The target is a bacterial helix-turn-helix transcriptional regulator, with the sequence: MNKNENQKVEYFVISKVAQMTNLHPQTLRYYERMGILKPSRSLGNIRLYSKQDVERVRQIKALTQDMGVNLAGVEIILRLTEQIEDIQNRWEKEREKLRNRIKDLETRISKGGAILL

The starting binder is a nanobody, numbered sequentially along its chain: QVQLQESGGGLVQAGGSLRLSCTTSGRTSGVRIMSWFRQAPGEEREFVGAIWLRSGSTDYADSVKGRFTISRDNAKNTFYLQMNSLKTEDTAVYYCAAVEPLDPLAERLIMYWGQGTQVTVSS

Backbone model:
């Protein structure tokens, strides 16, 4: 998987992203100029979008077309959403660490071991 | 399927030269473009240059045009990045990448990445 194997990543060109999201390529280029969309890679003049970028485009489309949010608001909403997800991921990792510690302590109690504070 | 191994990285003084190598092996029949990218600490991975295998055409990022040259040796299945007139801002991990289209219109692409080789340019 990771060590000596080459990383393999799928990308889509802008015309395919437009097709996948039912948007015009010019709309995607506009999102990019406004700074709310950034291609994952550029290969010379070819913009390459990841699956995560496609999902970001769907989010931008829903906020603008379905909810009437202007692009400045979209940028703020997407940034805040990322921050919330990052915080939630950190808390889940800490929660899992605590669950594992509790399970370890419960095992020591059932075996008659001493619990040290 | 495609296997890539970079080599040739190291420490070099500003103004010096260095040649990186990328050896390809395994199943390479679908690969259409060989490319080089680089990533400095705290930065995003950026395009350096590419060679289109059918035409032999090359393209380079503006920051390296005239200083870097991509070439190939088909007998050795090896691609090179010749880096001349190196600057401290060229310091980065350099990655070789093979690009394989998944459809006839090249609307979907797979990129295979090497592990990278460190280039450090001292002042």
């Amino acid at each position: 998987m990771n060590k000596n194997e080459n990383q393999k990543v799928e990308y889509f060109v802008i015309s395919k992203v437009a097709q996948m999201t039912n948007l015009h390529p010019q709309t995607l280029r506009y999102y990019e100029r406004m700074g709310i969309l950034k291609p994952s890679r550029s290969l010379g003049n070819i913009r390459l979008y990841s699956k995560q970028d496609v999902e970001r485009v769907r989010q931008i489309k829903a906020l603008t077309q379905d909810m009437g949010v202007n692009l400045a608001g979209v940028e703020i909403i997407l940034r805040l959403t990322e921050q919330i997800e990052d915080i939630q991921n950190r808390w889940e990792k800490e929660r899992e660490k605590l669950r594992n510690r509790i399970k370890d302590l419960e095992t020591r109690i059932s075996k008659g071991g001493a619990i040290l504070l | 399927q495609v296997q890539l191994q970079e080599s040739g990285g190291g420490l070099v003084q500003a103004g010096g030269s260095l040649r990186l190598s990328c050896t390809t092996s395994g199943r390479t029949s679908g690969v259409r473009i060989m490319s080089w990218f680089r990533q400095a600490p705290g930065e995003e991975r950026e395009f350096v240059g590419a060679i289109w295998l059918r035409s032999g055409s090359t393209d380079y990022a503006d920051s390296v045009k005239g200083r870097f040259t991509i070439s190939r040796d088909n007998a050795k299945n090896t691609f090179y990045l010749q880096m001349n007139s190196l600057k401290t801002e060229d310091t980065a991990v350099y990655y070789c990448a093979a690009v394989e289209p998944l459809d006839p219109l090249a609307e979907r692409l797979i990129m295979y990445w090497g592990q990278g080789t460190q280039v450090t340019v001292s002042s």

The structures and binding outcomes described here are predictions, with no experimental measurement behind them.

The swap L102->R, in the binder's CDR3, likely leaves predicted binding neither tighter nor looser than that of the starting design, which serves as the reference. The leucine rests against target E10. Arginine could in principle pair with that carboxylate, but it finds no stable partner, and binder L109 also loses contact with target L48. The swap is not kept.

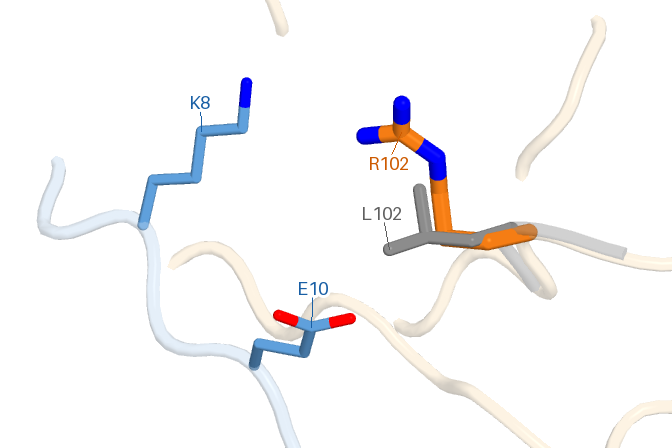
L102->R beside target K8 and E10, with the old side chain in gray, the new one in orange and target residues in blue. In every panel, a dashed line is a polar contact in that particular model; the text follows the consensus of the predictions, so the two can differ.

Consider I33->T, in CDR1, which is predicted to improve binding. The isoleucine only grazes target L43, and the smaller, more polar threonine has no lasting contact of its own. Elsewhere, binder V99 comes to lie against L43, while binder W113 loses its packing with target Q7. Less bulk at position 33 may let neighboring residues settle around the target's leucine. This variant becomes the reference.

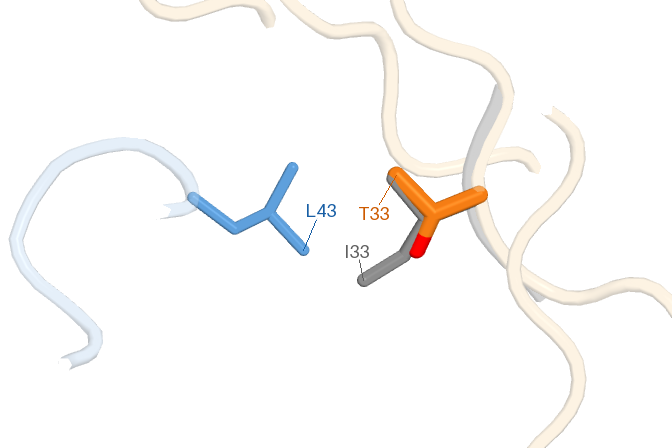
I33->T shown with target L43.

For W52->R, in CDR2, the prediction is essentially no change in binding. The tryptophan has only a marginal contact with target I46, and the arginine holds none consistently, so little appears to be at stake in this background. W52 stays.

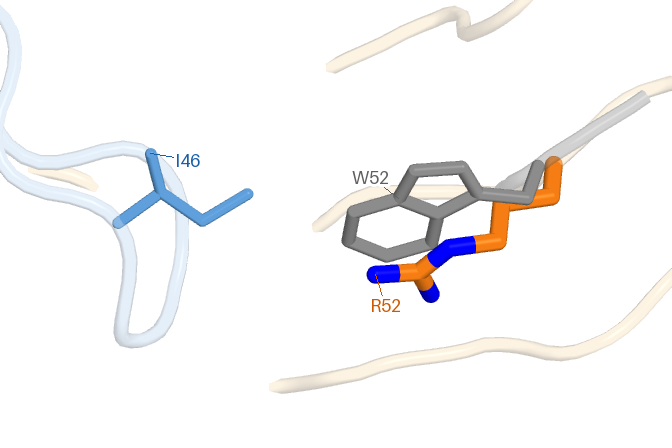
W52->R shown with target I46.

The computed result for L109->V, in CDR3, is probably no real difference in affinity. Both residues form a main-chain hydrogen bond with target Y11 and lean on target L48, and valine adds packing against Y11. Pairing between backbones plausibly tolerates either aliphatic side chain. The reference keeps leucine.

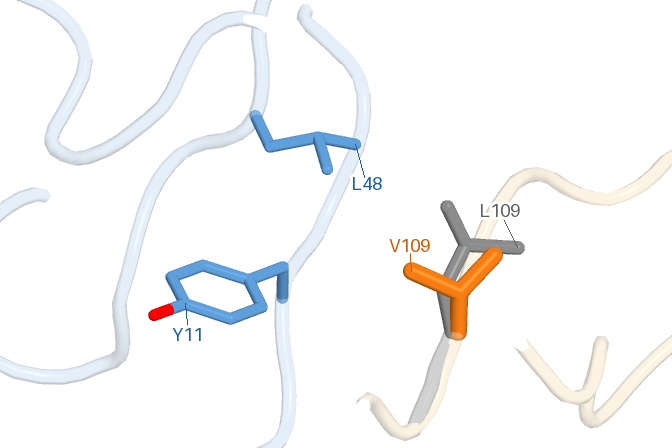
L109->V with target Y11 and L48.

A50->G, in CDR2, is expected to make the binder tighter than the reference. Alanine and glycine alike only brush target L43, but the surrounding contacts shift. Binder T33 now meets L43, and framework residues F37 and F47 gain target S42 while giving up target L43 and G44, respectively. Binder R45 also no longer sits near the like charge of target R41. Removing a methyl group may allow this target strand to seat more comfortably, and the swap is carried forward.

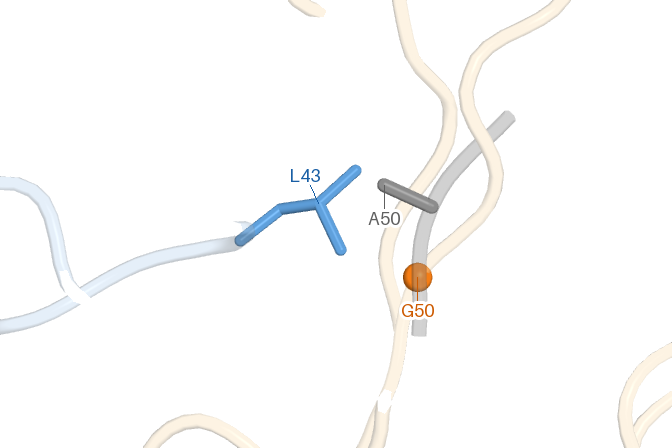
A50->G shown with target L43.

Consider next A106->G, in CDR3, which tends to leave modelled binding alone. Either residue makes only glancing contact with target V13, and no other contact changes. This methyl group seems neither to support nor to obstruct the interface, and alanine is retained.

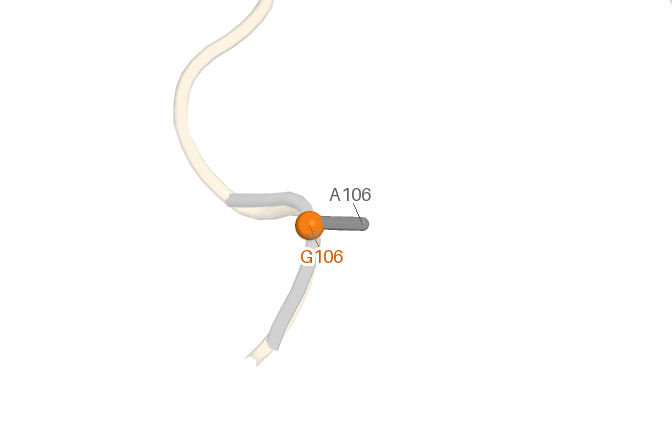
A106->G, with no target residue near enough to be drawn.

I51->V, in CDR2, gives no appreciable change in predicted binding. Valine, like isoleucine, lies at the very edge of contact with target L43. Although the position adjoins binder G50, trimming it produces no similar rearrangement, and the reference stands.

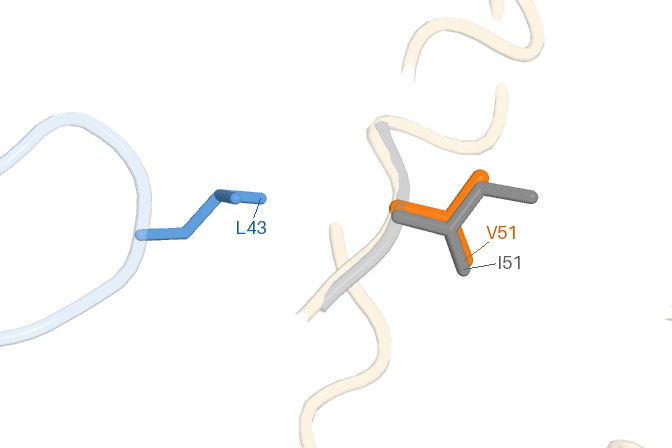
I51->V shown with target L43.

The prediction for D59->I, in CDR2, is a probable large loss in affinity. The aspartate scarcely reaches target L43, yet with isoleucine the binder can no longer be placed reliably on the target. So faint a contact does not explain the result, though a branched hydrophobe might disturb the local structure that aspartate supports. D59 is kept.

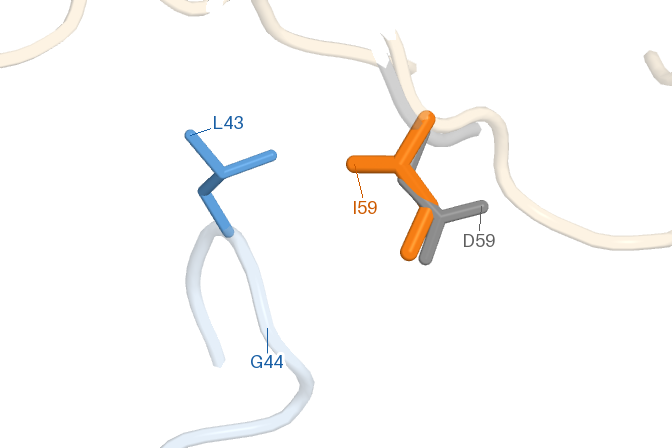
D59->I with target L43 and G44.

E107->M, in CDR3, likely makes the modelled complex neither tighter nor looser. Methionine preserves the main-chain hydrogen bond to target V13 and the packing against V13 and K16, and it trades a hydrogen bond with target S15 for simple contact. The negative charge thus appears dispensable, despite the nearby lysine. The reference is unchanged.

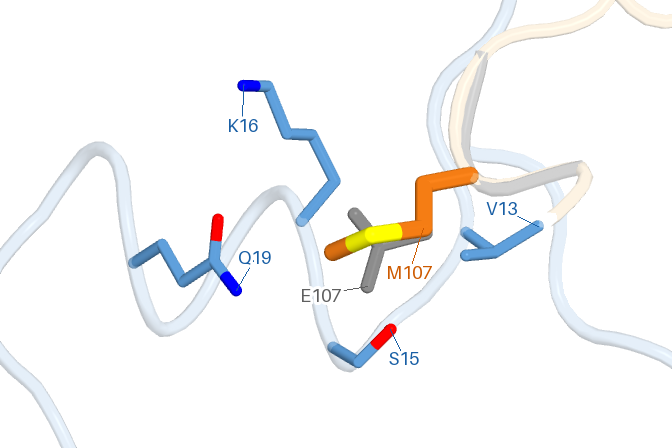
E107->M among target V13, S15, K16 and Q19.

Take R108->Y, in CDR3, which is predicted to leave binding much as it is. Arginine forms a salt bridge with target E10 and lies against target F12 and K16. Tyrosine hydrogen-bonds to E10 and contacts both E10 and F12, while binder L102 loses touch with E10. The new interactions may roughly repay those lost, and arginine remains.

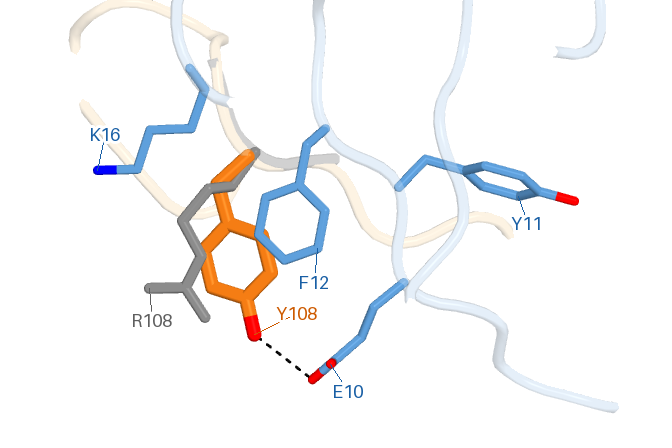
R108->Y with target E10, Y11, F12 and K16.

For R108->Q, the computed outcome is no real change in binding. Glutamine also replaces the salt bridge to target E10 with a hydrogen bond, lies against E10 and F12, and drops the contact with target K16. A neutral donor with enough reach seems to serve as well as a cation. The swap is not adopted.

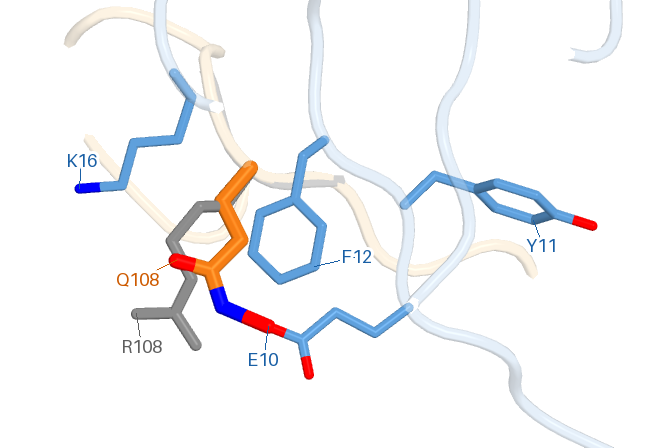
R108->Q with target E10, Y11, F12 and K16.

The modelled effect of T33->I is probably a large loss in affinity. This swap restores the starting residue, now alongside binder G50. Both threonine and isoleucine contact target L43, and the only interaction lost is the hydrogen bond from binder E107 to target S15. Since E107->M gives up that bond without penalty, crowding near L43 is the more plausible cause, although the contacts do not show it directly. T33 stays.

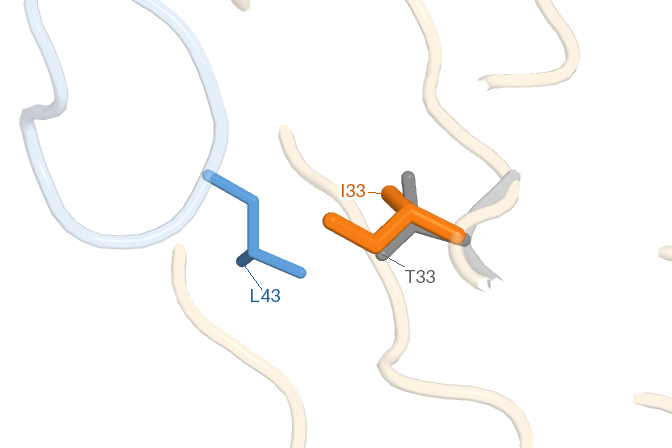
T33->I shown with target L43.

E107->R + Y112->Q, both in CDR3, is expected to make the binder looser than the reference. Arginine retains the glutamate's contacts with target V13, S15 and K16 and adds a hydrogen bond to target Q19, but it brings a positive charge close to K16. Glutamine keeps the tyrosine's contact with target K8 and adds target N6. Repulsion may outweigh these gains, but neither swap is tested alone. Both are set aside.

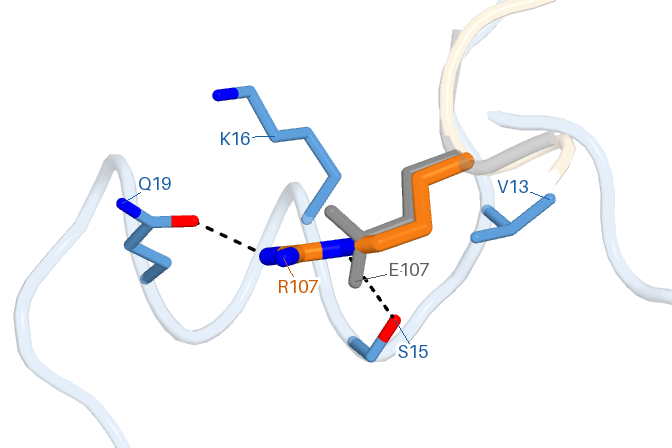
E107->R among target V13, S15, K16 and Q19.

Consider E107->V, which tends to leave predicted binding alone. Valine cannot hydrogen-bond to target S15, but it maintains the backbone pairing with target V13 and still rests against V13 and K16. Together with the methionine variant, this suggests that the main chain and nonpolar contact do most of the work here. The reference retains glutamate.

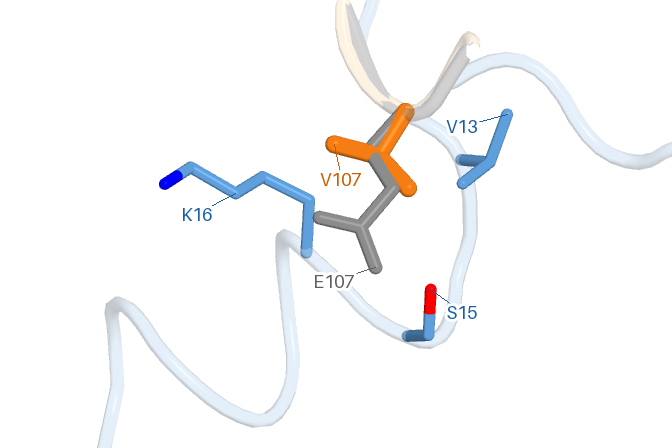
E107->V with target V13, S15 and K16.

G50->V yields a far worse predicted binder. Glycine sits just within reach of target L43, whereas the valine variant has no dependable binding geometry from which to read contacts. Given that even alanine fares worse than glycine, a branched side chain probably takes up room that the target needs. G50 is kept.

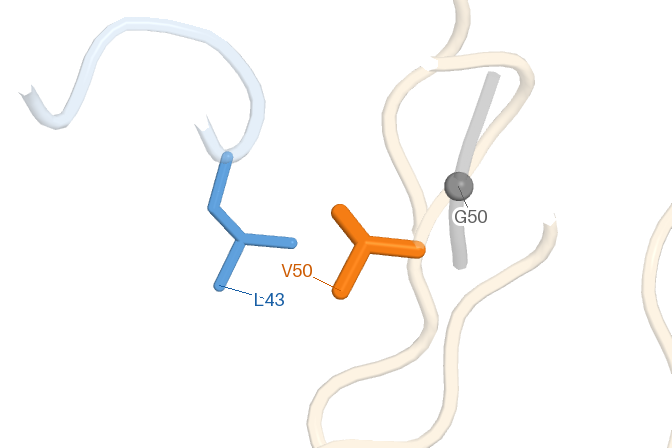
G50->V shown with target L43.

The prediction for I110->L + M111->F, in CDR3, is a probable gain in affinity. At position 110, leucine keeps the contact with target K8 and loses that with E10. At 111, phenylalanine preserves the main-chain bond to target V9 and the packing against Y11, and also reaches target L48. Binder L109 additionally meets target V13. The aromatic ring may better cover the hydrophobic surface of Y11 and L48, although the contributions of the two swaps cannot be separated. Both enter the reference.

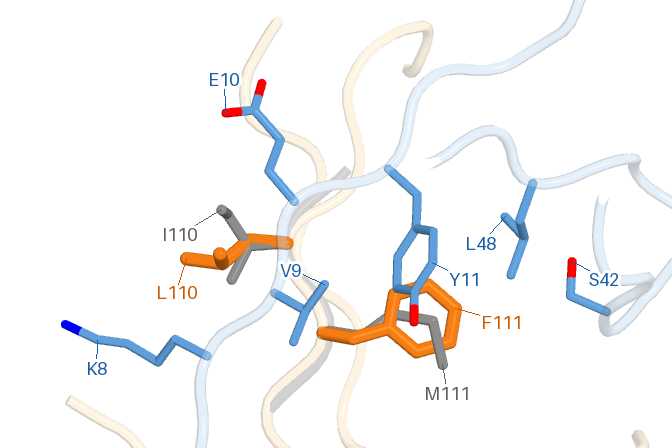
I110->L + M111->F with target K8, V9, E10, Y11, S42 and L48.

G50->W + E107->W likely makes the binder much looser than the reference, by prediction. No trustworthy arrangement of the complex emerges, so the slight contact of G50 with target L43 and the contacts of E107 with target V13, S15 and K16 have no counterparts to compare. The single swaps at these positions point toward bulk at 50 as the cause, but tryptophan at 107 may contribute. Neither is retained.

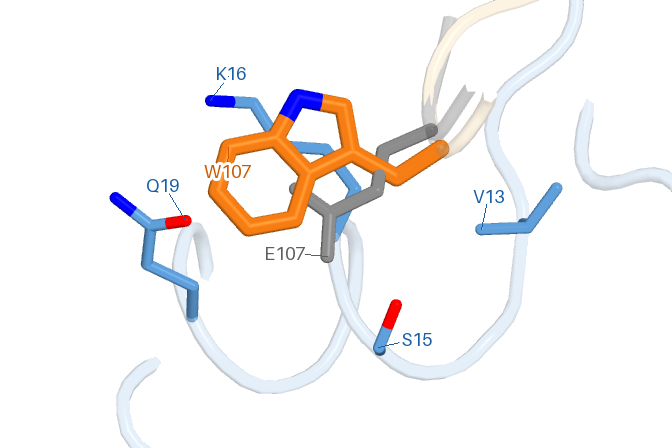
E107->W with target V13, S15, K16 and Q19, the variant superimposed on the reference's pose.

Take T33->M, which is predicted to worsen binding greatly. Methionine touches target L43 just as threonine does, but binder W52 loses target G44 and binder L109 loses target V13. Losses in both CDR2 and CDR3 suggest that the longer side chain shifts the binder's seating, consistent with the poor showing of isoleucine here. Threonine remains.

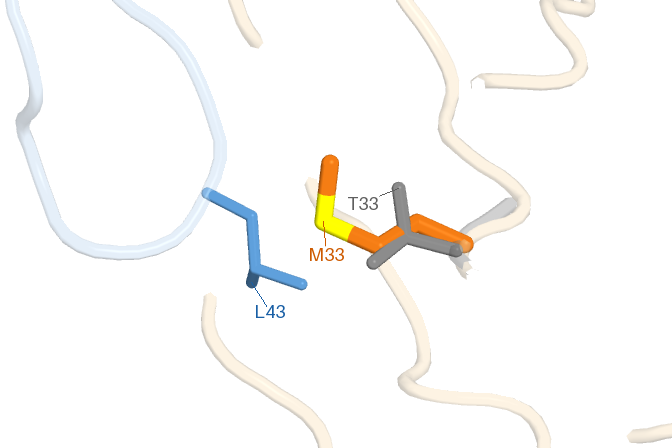
T33->M shown with target L43.

For G50->A + F111->V, the computed outcome is a worse binder. Alanine, like glycine, only skims target L43, while valine keeps the backbone bond to target V9 and the contact with Y11 but falls short of L48. Binder W52 loses target L43 and G44, and binder L109 loses target V13. Meanwhile, binder F37 regains L43, and binder R45 again presses against the like-charged target R41. Added bulk at 50 and reduced coverage at 111 could each be responsible, and neither swap is kept.

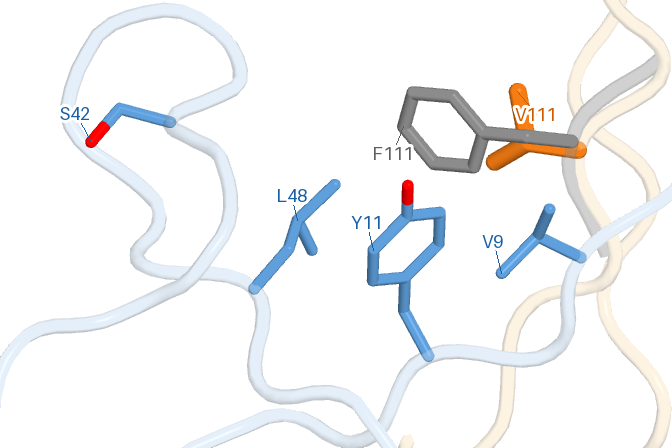
F111->V with target V9, Y11, S42 and L48.

The best design overall carries I33->T + A50->G + I110->L + M111->F. Its interface is modelled with confidence, and it is predicted to bind far better than the starting nanobody.

Its sequence is: QVQLQESGGGLVQAGGSLRLSCTTSGRTSGVRTMSWFRQAPGEEREFVGGIWLRSGSTDYADSVKGRFTISRDNAKNTFYLQMNSLKTEDTAVYYCAAVEPLDPLAERLLFYWGQGTQVTVSS

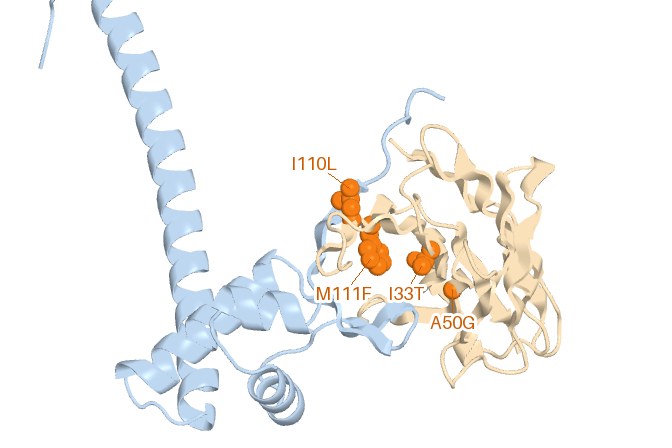
The whole final complex, with the target in pale blue, the binder in pale orange and the side chains that differ from the start as orange spheres.

The predictions favor a binder that pairs its backbone with the target's N-terminal strand and the loop residue that follows it. Binder positions 107, 109, 111 and 113 make main-chain hydrogen bonds to target V13, Y11, V9 and Q7, respectively. The side chains along this stretch have some latitude. Position 107 accepts glutamate, methionine or valine, and 109 accepts leucine or valine. Position 108 is served by arginine, tyrosine or glutamine, each able to engage target E10 while lying against F12. At 111 the favored residue is phenylalanine, spanning target Y11 and L48, although its benefit is seen only together with leucine at 110.

The surface facing target S42, L43 and G44 is less forgiving. Here binder T33 and the aromatic residues F37, F47 and W52 supply the contacts, and the predictions favor leaving room, with glycine at 50, a small residue such as threonine at 33, and aspartate retained at 59. They disfavor adding a side chain at 50, larger hydrophobes at 33 and isoleucine at 59. Less certainly, because the evidence comes from paired swaps, they also argue against a positive charge at 107 beside target K16, and against a side chain at 111 too short to reach target L48.